Mutating a minibinder against a YlbF family regulator

The target was a YlbF family regulator from Lachnospiraceae.

Target sequence: MMEVQEALEQLAQAVKESEVYREYRRQSERVDNAGDMREKIDEYRVRNFELQNSVQTEDLLDKLDDFEREYEKFREDPLVEEFLDAELAFCRMMQEIDVKLAEAMDFE

Starting binder sequence: PTVDEAVEVIRRMIREHIREHPDPDAQIAPAAEILDFLMNLLIELPDGRPAEEIRQYGRDLLERAKRSR

In silico complex, binder last:
């Protein structure tokens, strides 16, 4: 009989063996080995988060356009682009896992 | 096993537990254990906005499961 802990360990191993996770780890290492790129990516995320949470401005669309223009070259850097793509794919895989497990827990 | 196969094993275990324990209080422990495991798995990975969003989603799911009983 399989225990819940054993099944969870099998899921963790399957995630770690997936190409989505391995690509995310590969790109994360490239970012960590590229000078201050991790800090630049973190700064980009913080500024994007702060802009998205400035909900009380009537010119939010203009501010979003200005932000996108400011960071256009940054996002076109292959190192940045490949990392953000890999991170999004991994986040989506984990979100899909969470949704599937939540569906089972919501007592159908 | 693939990720999808491993997920389906856990989904079947959850559904069997719920069927065998119609008391809502008895149904919470496996859900909490699974969500805690997912949050710990995310902690082992490099932190970032996606990881924090997944952790918050997991906490919200646990709270909804507690209230829906």
């Amino acid at each position: 009989m399989m225990e819940v802990q054993e099944a969870l360990e099998q899921l963790a191993q399957a995630v770690k063996e997936s190409e989505v996770y391995r690509e995310y780890r590969r790109q994360s290492e490239r970012v960590d080995n590229a000078g201050d790129m991790r800090e630049k990516i973190d700064e980009y995320r913080v500024r994007n988060f702060e802009l998205q949470n400035s909900v009380q401005t009537e010119d939010l669309l203009d501010k979003l356009d200005d932000f996108e223009r400011e960071y256009e070259k940054f996002r076109e850097d292959p190192l940045v682009e490949e990392f953000l793509d890999a991170e999004l794919a991994f986040c989506r895989m984990m979100q899909e896992i969470d949704v599937k497990l939540a569906e089972a827990m919501d007592f159908e | 096993p693939t990720v999808d196969e491993a997920v389906e094993v856990i989904r079947r275990m959850i559904r069997e537990h719920i069927r065998e324990h119609p008391d809502p209080d008895a149904q919470i422990a496996p859900a909490a254990e699974i969500l805690d495991f997912l949050m710990n798995l995310l902690i082992e990975l490099p932190d970032g906005r996606p990881a924090e969003e997944i952790r918050q989603y997991g906490r919200d799911l646990l709270e909804r499961a507690k209230r829906s009983r």

All structures and binding outcomes here were predicted by computer, not measured.

The first variant changed binder His17 to Phe, Ile18 to Phe and Pro50 to Gly, and predicted affinity held steady, so the starting design remained the parent sequence. In helix 1, Phe17 found no lasting partner, while Phe18 rested on target Met105, which isoleucine had only grazed. In helix 3, Gly50 gave up proline's contact with target Cys91. Gain and loss may have cancelled.

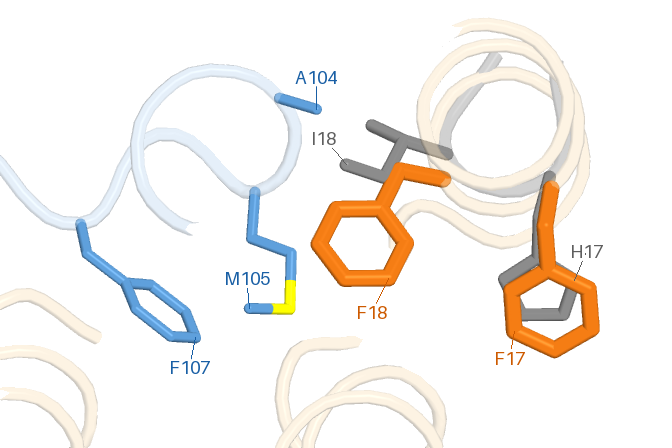
Ile18 to Phe and His17 to Phe, with old side chains gray, new ones orange, and target Ala104, Met105 and Phe107 blue. Throughout, dashed lines are the polar contacts of just the one model drawn; the description keeps to bonds found in a majority of the models.

Mutating Val3 to Tyr, Gln27 to Val and Ile54 to Met lowered predicted affinity. Val3 had sat against target Ala14, Val15 and Ile97, and Ile54 against target Met94, while Gln27 had no stable partner. The variant could not be placed reliably, so crowding by the larger tyrosine was only a possibility.

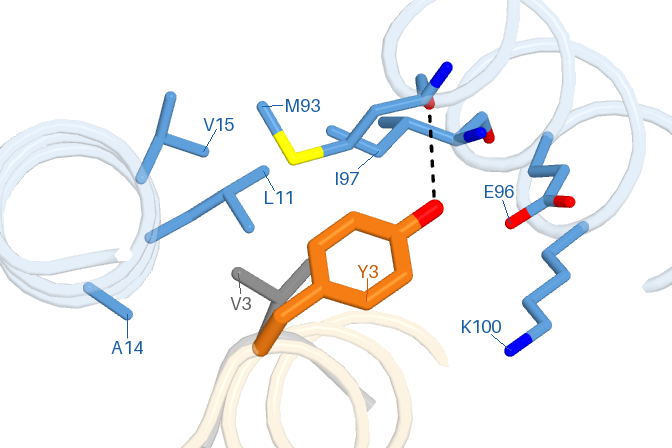
Val3 to Tyr, with target residues including Ala14, Val15 and Ile97.

With Pro30 to Tyr alone, predicted affinity rose sharply, and this variant became the parent sequence. Proline had made no steady contact, and tyrosine only brushed target Val4, too little to explain the gain. Removing a proline may have steadied helix 2, where Ile34 now reached target Val4 and Phe37 traded target Ala12 for Gln5.

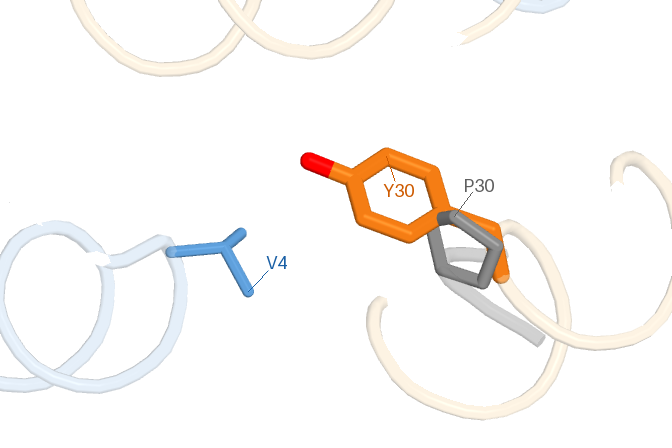
Pro30 to Tyr, with target Val4.

Val7 to Ile and Arg15 to Leu, both in helix 1, brought a fall in predicted affinity. Ile7 kept valine's partners, target Leu11, Ile97 and Lys100, and Leu15 met target Ala104 more fully than arginine had. However, binder Arg11 lost its packing and hydrogen bond with target Lys100, perhaps displaced by its altered neighbours.

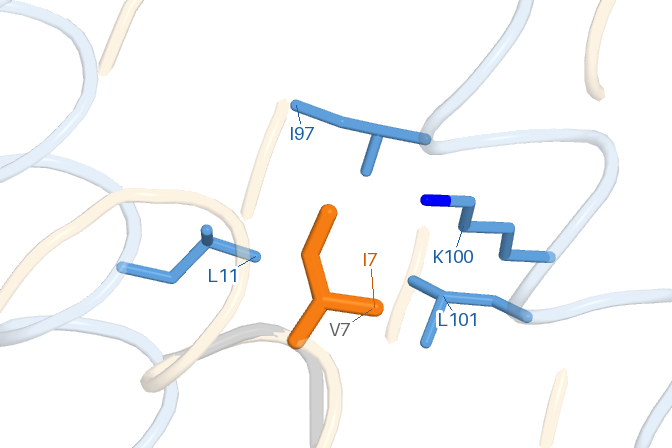
Val7 to Ile, with target Leu11, Ile97, Lys100 and Leu101.

When Asp4 to Phe was paired with Tyr30 to Asp, predicted affinity fell steeply, and no dependable binding arrangement emerged. Phenylalanine could not keep Asp4's salt bridge to target Lys100, and Asp30 put a charge where a ring had bordered the target's nonpolar Val4. Either could have been responsible.

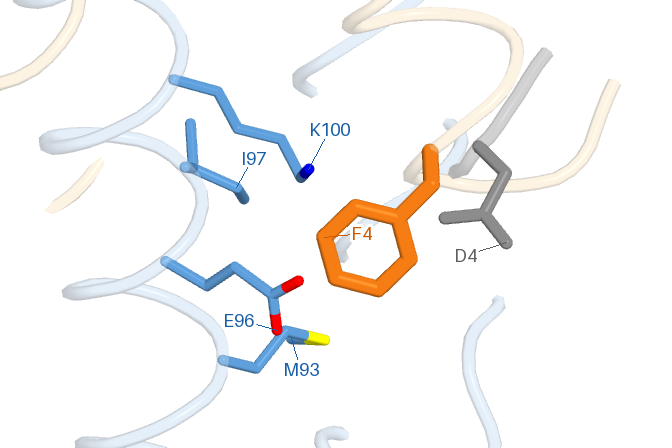
Asp4 to Phe, with target Met93, Glu96, Ile97 and Lys100.

Ala65 to Val, in helix 3, left predicted affinity about the same and was not kept. Valine reached target Phe107 where alanine had no lasting contact, but the added hydrophobic packing brought no evident benefit.

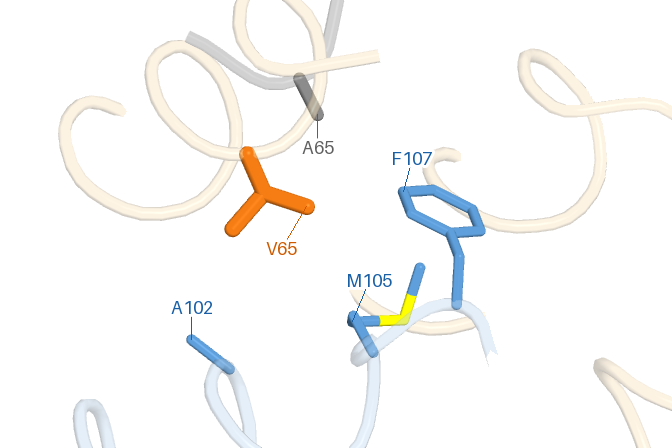
Ala65 to Val, with target Ala102, Met105 and Phe107, and the old binder overlaid on the new pose.

Changing Met13 to Phe in helix 1 reduced predicted affinity. Methionine had lain across target Glu3, Val4 and Ala7, whereas the ring held only Val4, and other contacts rearranged. A flexible chain probably followed this surface better than a rigid ring.

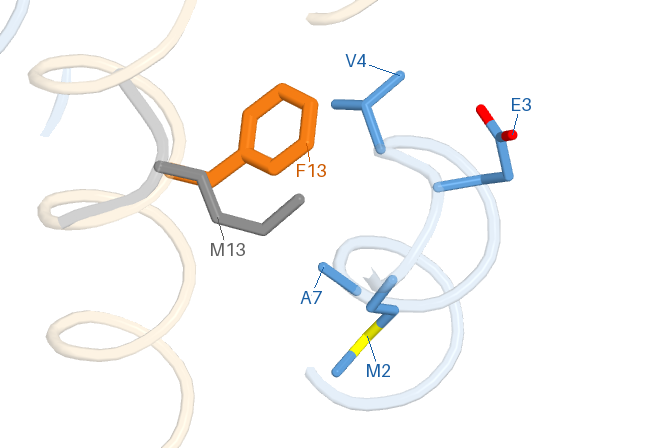
Met13 to Phe, with target Met2, Glu3, Val4 and Ala7.

After Arg69 to Tyr, at the binder's C terminus, predicted affinity fell. Arginine's glancing contact with target Phe107 disappeared, and the distant binder Ile54 left target Met94. These small changes did not clearly explain the fall.

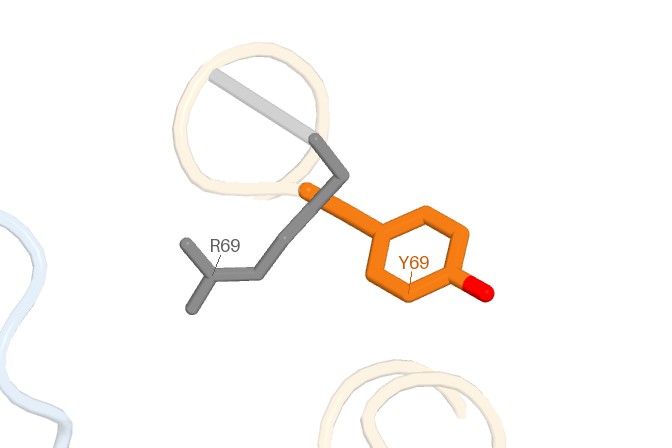
Arg69 to Tyr, with the old binder overlaid on the new pose and no target residue near enough to draw.

Ile34 to Met, in helix 2, lowered predicted affinity. Methionine kept isoleucine's contacts with target Val4 and Leu8 and even added Met105. The contacts did not account for the result, though ordering a more flexible side chain may have carried a cost.

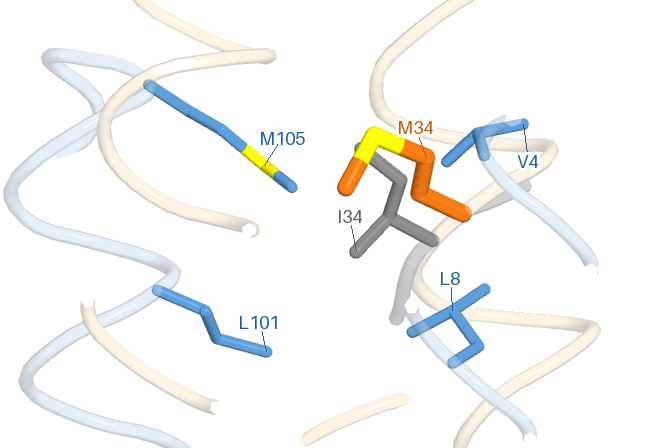
Ile34 to Met, with target Val4, Leu8, Leu101 and Met105.

Combining Glu16 to Phe, Leu42 to Gly and Glu53 to Asn caused a large fall in predicted affinity. Phe16 merely grazed target Met1, and position 53 still skimmed target Gln95. Gly42, however, lost leucine's hold on target Val15 and Met94. It was the likeliest cause, since glycine leaves hydrophobic surface uncovered and tends to loosen helices.

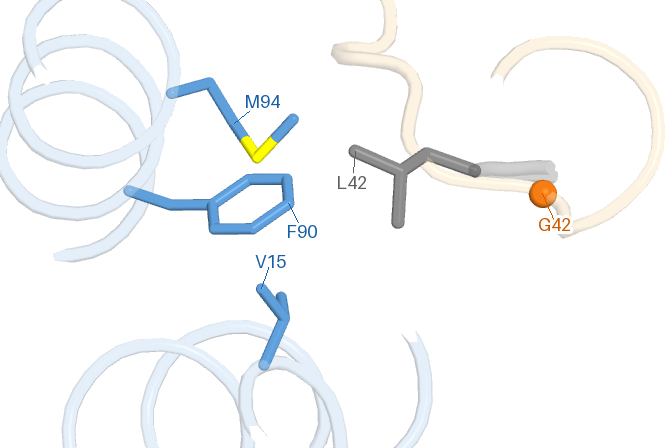
Leu42 to Gly, with target Val15, Phe90 and Met94.

Combining Ile18 to Phe and Leu42 to Trp raised predicted affinity greatly, and both entered the parent sequence. Phe18 kept target Met105 and added Phe107. Where leucine had met target Val15 and Met94, Trp42 spread over Cys91, Met94, Gln95 and Asp98, hydrogen bonding to Asp98 as the binder shifted. Tryptophan's broad ring and NH donor plausibly suited this partly polar patch, although neither mutation was tested alone.

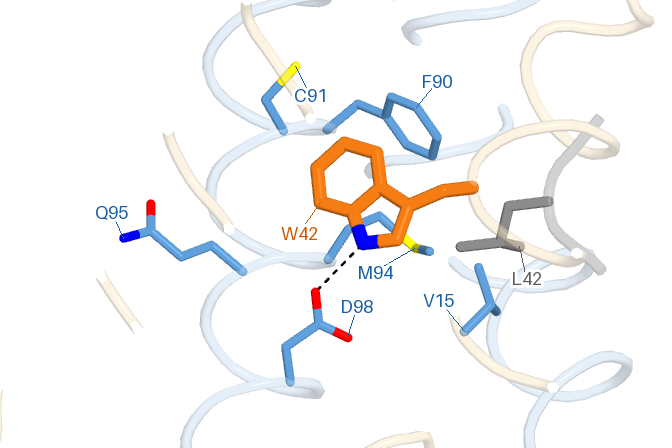
Leu42 to Trp, with target residues including Cys91, Met94, Gln95 and Asp98.

With Phe18 to Val and Phe37 to Tyr, predicted affinity dropped sharply. The short valine lost target Met105 and Phe107, while Tyr37 kept target Leu8 and Glu9 but released Gln5 and Ala12. The backbone of binder Leu45 also lost its hydrogen bond to target Tyr21, so the damage may have been spread across several sites.

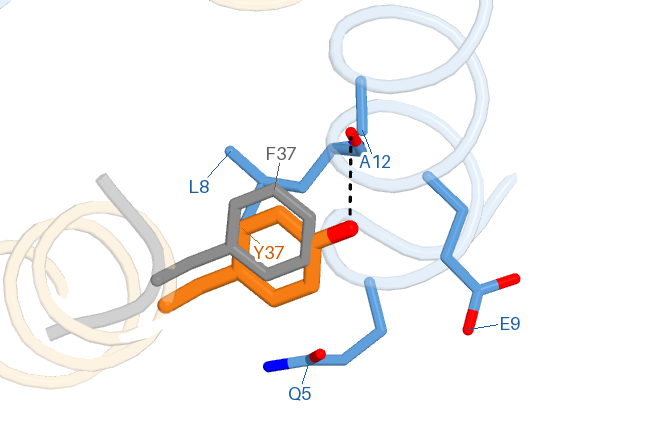
Phe37 to Tyr, with target Gln5, Leu8, Glu9 and Ala12.

Ala65 to Val, tried on the newer parent sequence, left predicted affinity essentially unchanged and was set aside. Unlike alanine, valine touched target Met105, while gains and losses elsewhere seemed to balance.

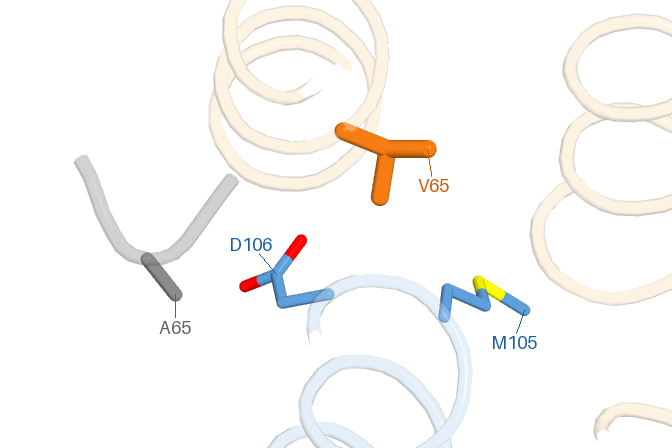
Ala65 to Val, with target Met105 and Asp106, and the old binder overlaid on the new pose.

Glu33 to Asp, Glu53 to Asp and Gln56 to Glu made no appreciable difference to predicted affinity and were not retained. Asp33 lost only faint contacts with target Val4 and Gln5. Positions 53 and 56 had no steady partner before or after, which probably explained the tolerance.

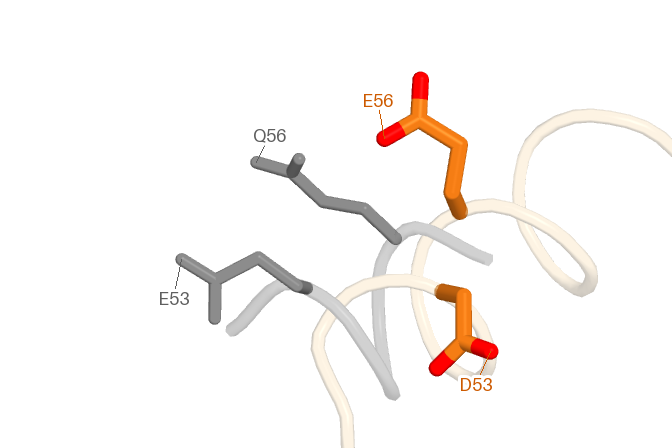
Glu53 to Asp and Gln56 to Glu, with the old binder overlaid on the new pose and no target residue near enough to draw.

For Met13 to Ile with Glu53 to Phe, predicted affinity stayed level, and the parent sequence stood. Ile13 kept target Val4 and exchanged Glu3 for Met2, while Phe53 found no partner. Since isoleucine was tolerated, the earlier trouble with Phe13 perhaps reflected ring bulk more than lost flexibility.

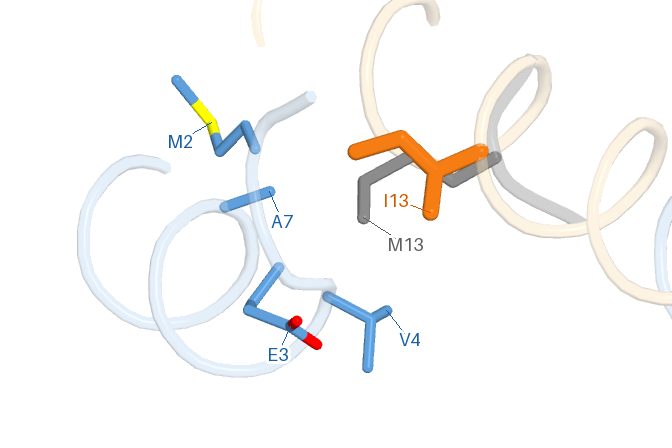
Met13 to Ile, with target Met2, Glu3, Val4 and Ala7.

Tyr30 to Phe, Pro50 to Tyr and Ala65 to Val together raised predicted affinity, and all joined the parent sequence. Phe30 stayed on target Val4 without the hydroxyl, and Val65 reached target Met105. Pro50 had by then lost contact, whereas Tyr50 lay against target Glu87 and hydrogen bonded to it and to target Tyr24. Val65 alone had been neutral, so these bonds were a plausible source of the gain, though Tyr50 was never isolated.

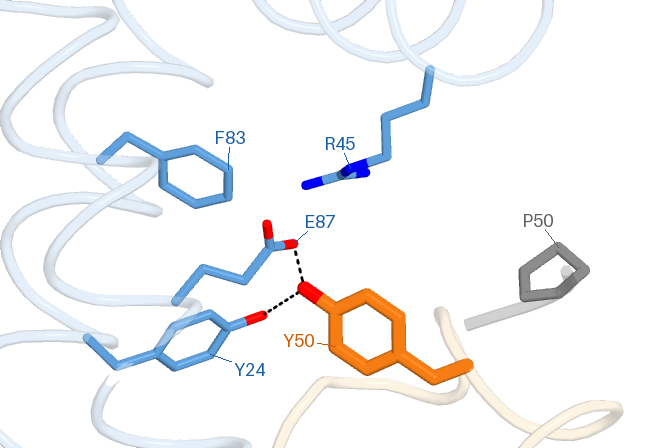
Pro50 to Tyr, with target Tyr24, Arg45, Phe83 and Glu87, and the old binder overlaid on the new pose.

Val3 to His, Ile14 to Lys and Leu35 to Ile sent predicted affinity far down, leaving no trustworthy model of the complex. Val3 had occupied the patch at target Ala14, Val15 and Ile97. Ile14 had covered target Leu101, Ala104 and Met105, sharing the methionine with binder Leu35. Polar or charged groups probably suited these hydrophobic sites poorly.

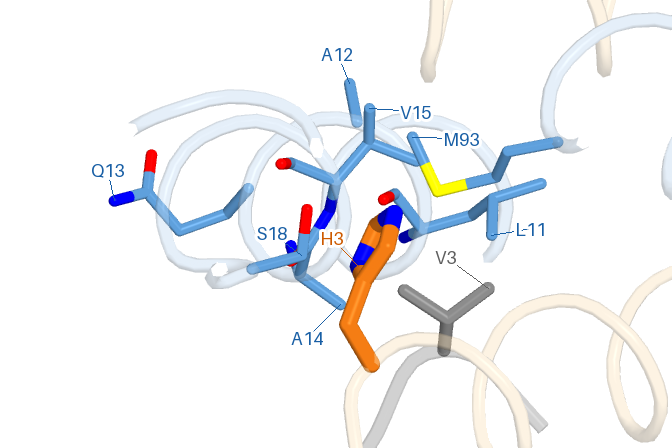
Val3 to His, overlaid on the earlier design's pose, with target residues including Leu11, Ala14 and Val15.

With Phe18 to Leu and Leu35 to Tyr, predicted affinity fell heavily. Leu18 still met target Met105, but Tyr35 lost that contact. Binder Trp42 also lost target Val15, Ile97 and its hydrogen bond to Asp98, suggesting that the bulky tyrosine may have unseated helix 2.

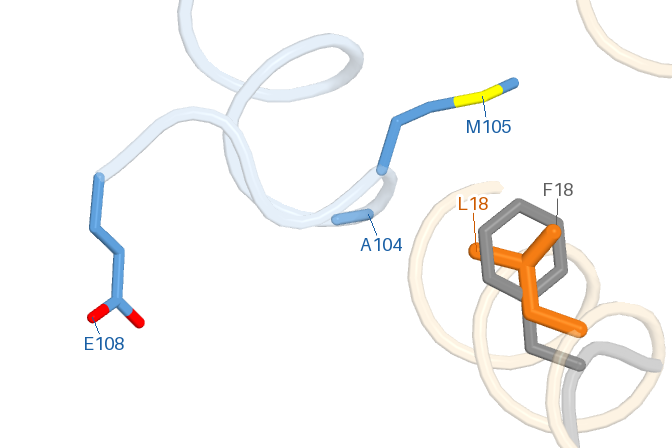
Phe18 to Leu, with target Ala104, Met105 and Glu108.

The best design carried Ile18 to Phe, Pro30 to Phe, Leu42 to Trp, Pro50 to Tyr and Ala65 to Val, and its predicted affinity was far above that of the start.

Its sequence was: PTVDEAVEVIRRMIREHFREHPDPDAQIAFAAEILDFLMNLWIELPDGRYAEEIRQYGRDLLERVKRSR

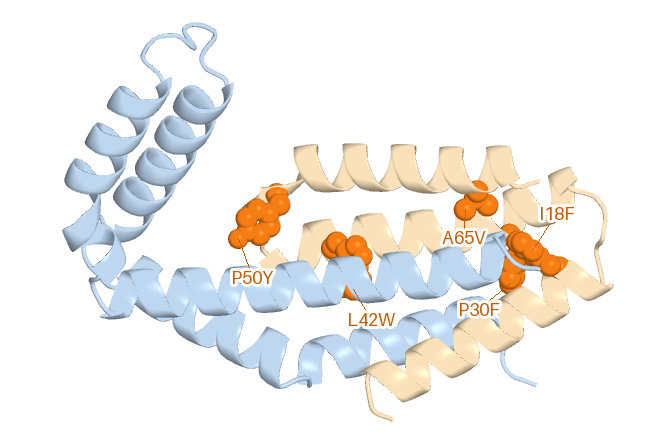
The whole final complex, with the target pale blue, the binder pale orange and side chains that differ from the start as orange spheres.

Against this target, the predictions favored a closely fitted hydrophobic face. Binder Val3, Val7, Ile10 and Ile14 covered the target surface formed by Leu11, Val15, Ile97 and Leu101. Binder Phe30, Ile34 and Phe37 lined the target helix from Val4 to Ala12, and binder Phe18 and Leu35 met target Met105. The favored variants had aromatic rings at binder positions 18 and 30, and rings able to hydrogen bond at 42 and 50, facing target Asp98 and Glu87 respectively. They also kept binder Asp4 paired with target Lys100.

The predictions argued against Phe13, Met34 and Tyr69 in the binder, each tested alone. Less certainly, because the mutations came in groups, they disfavored charge at 14 or 30, smaller side chains at 18 or 42, and rings at 3 or 35. Positions 33, 53, 56 and 65 tolerated modest changes. Overall, the predictions appeared to reward a side chain's fit and chemistry more than added contact alone.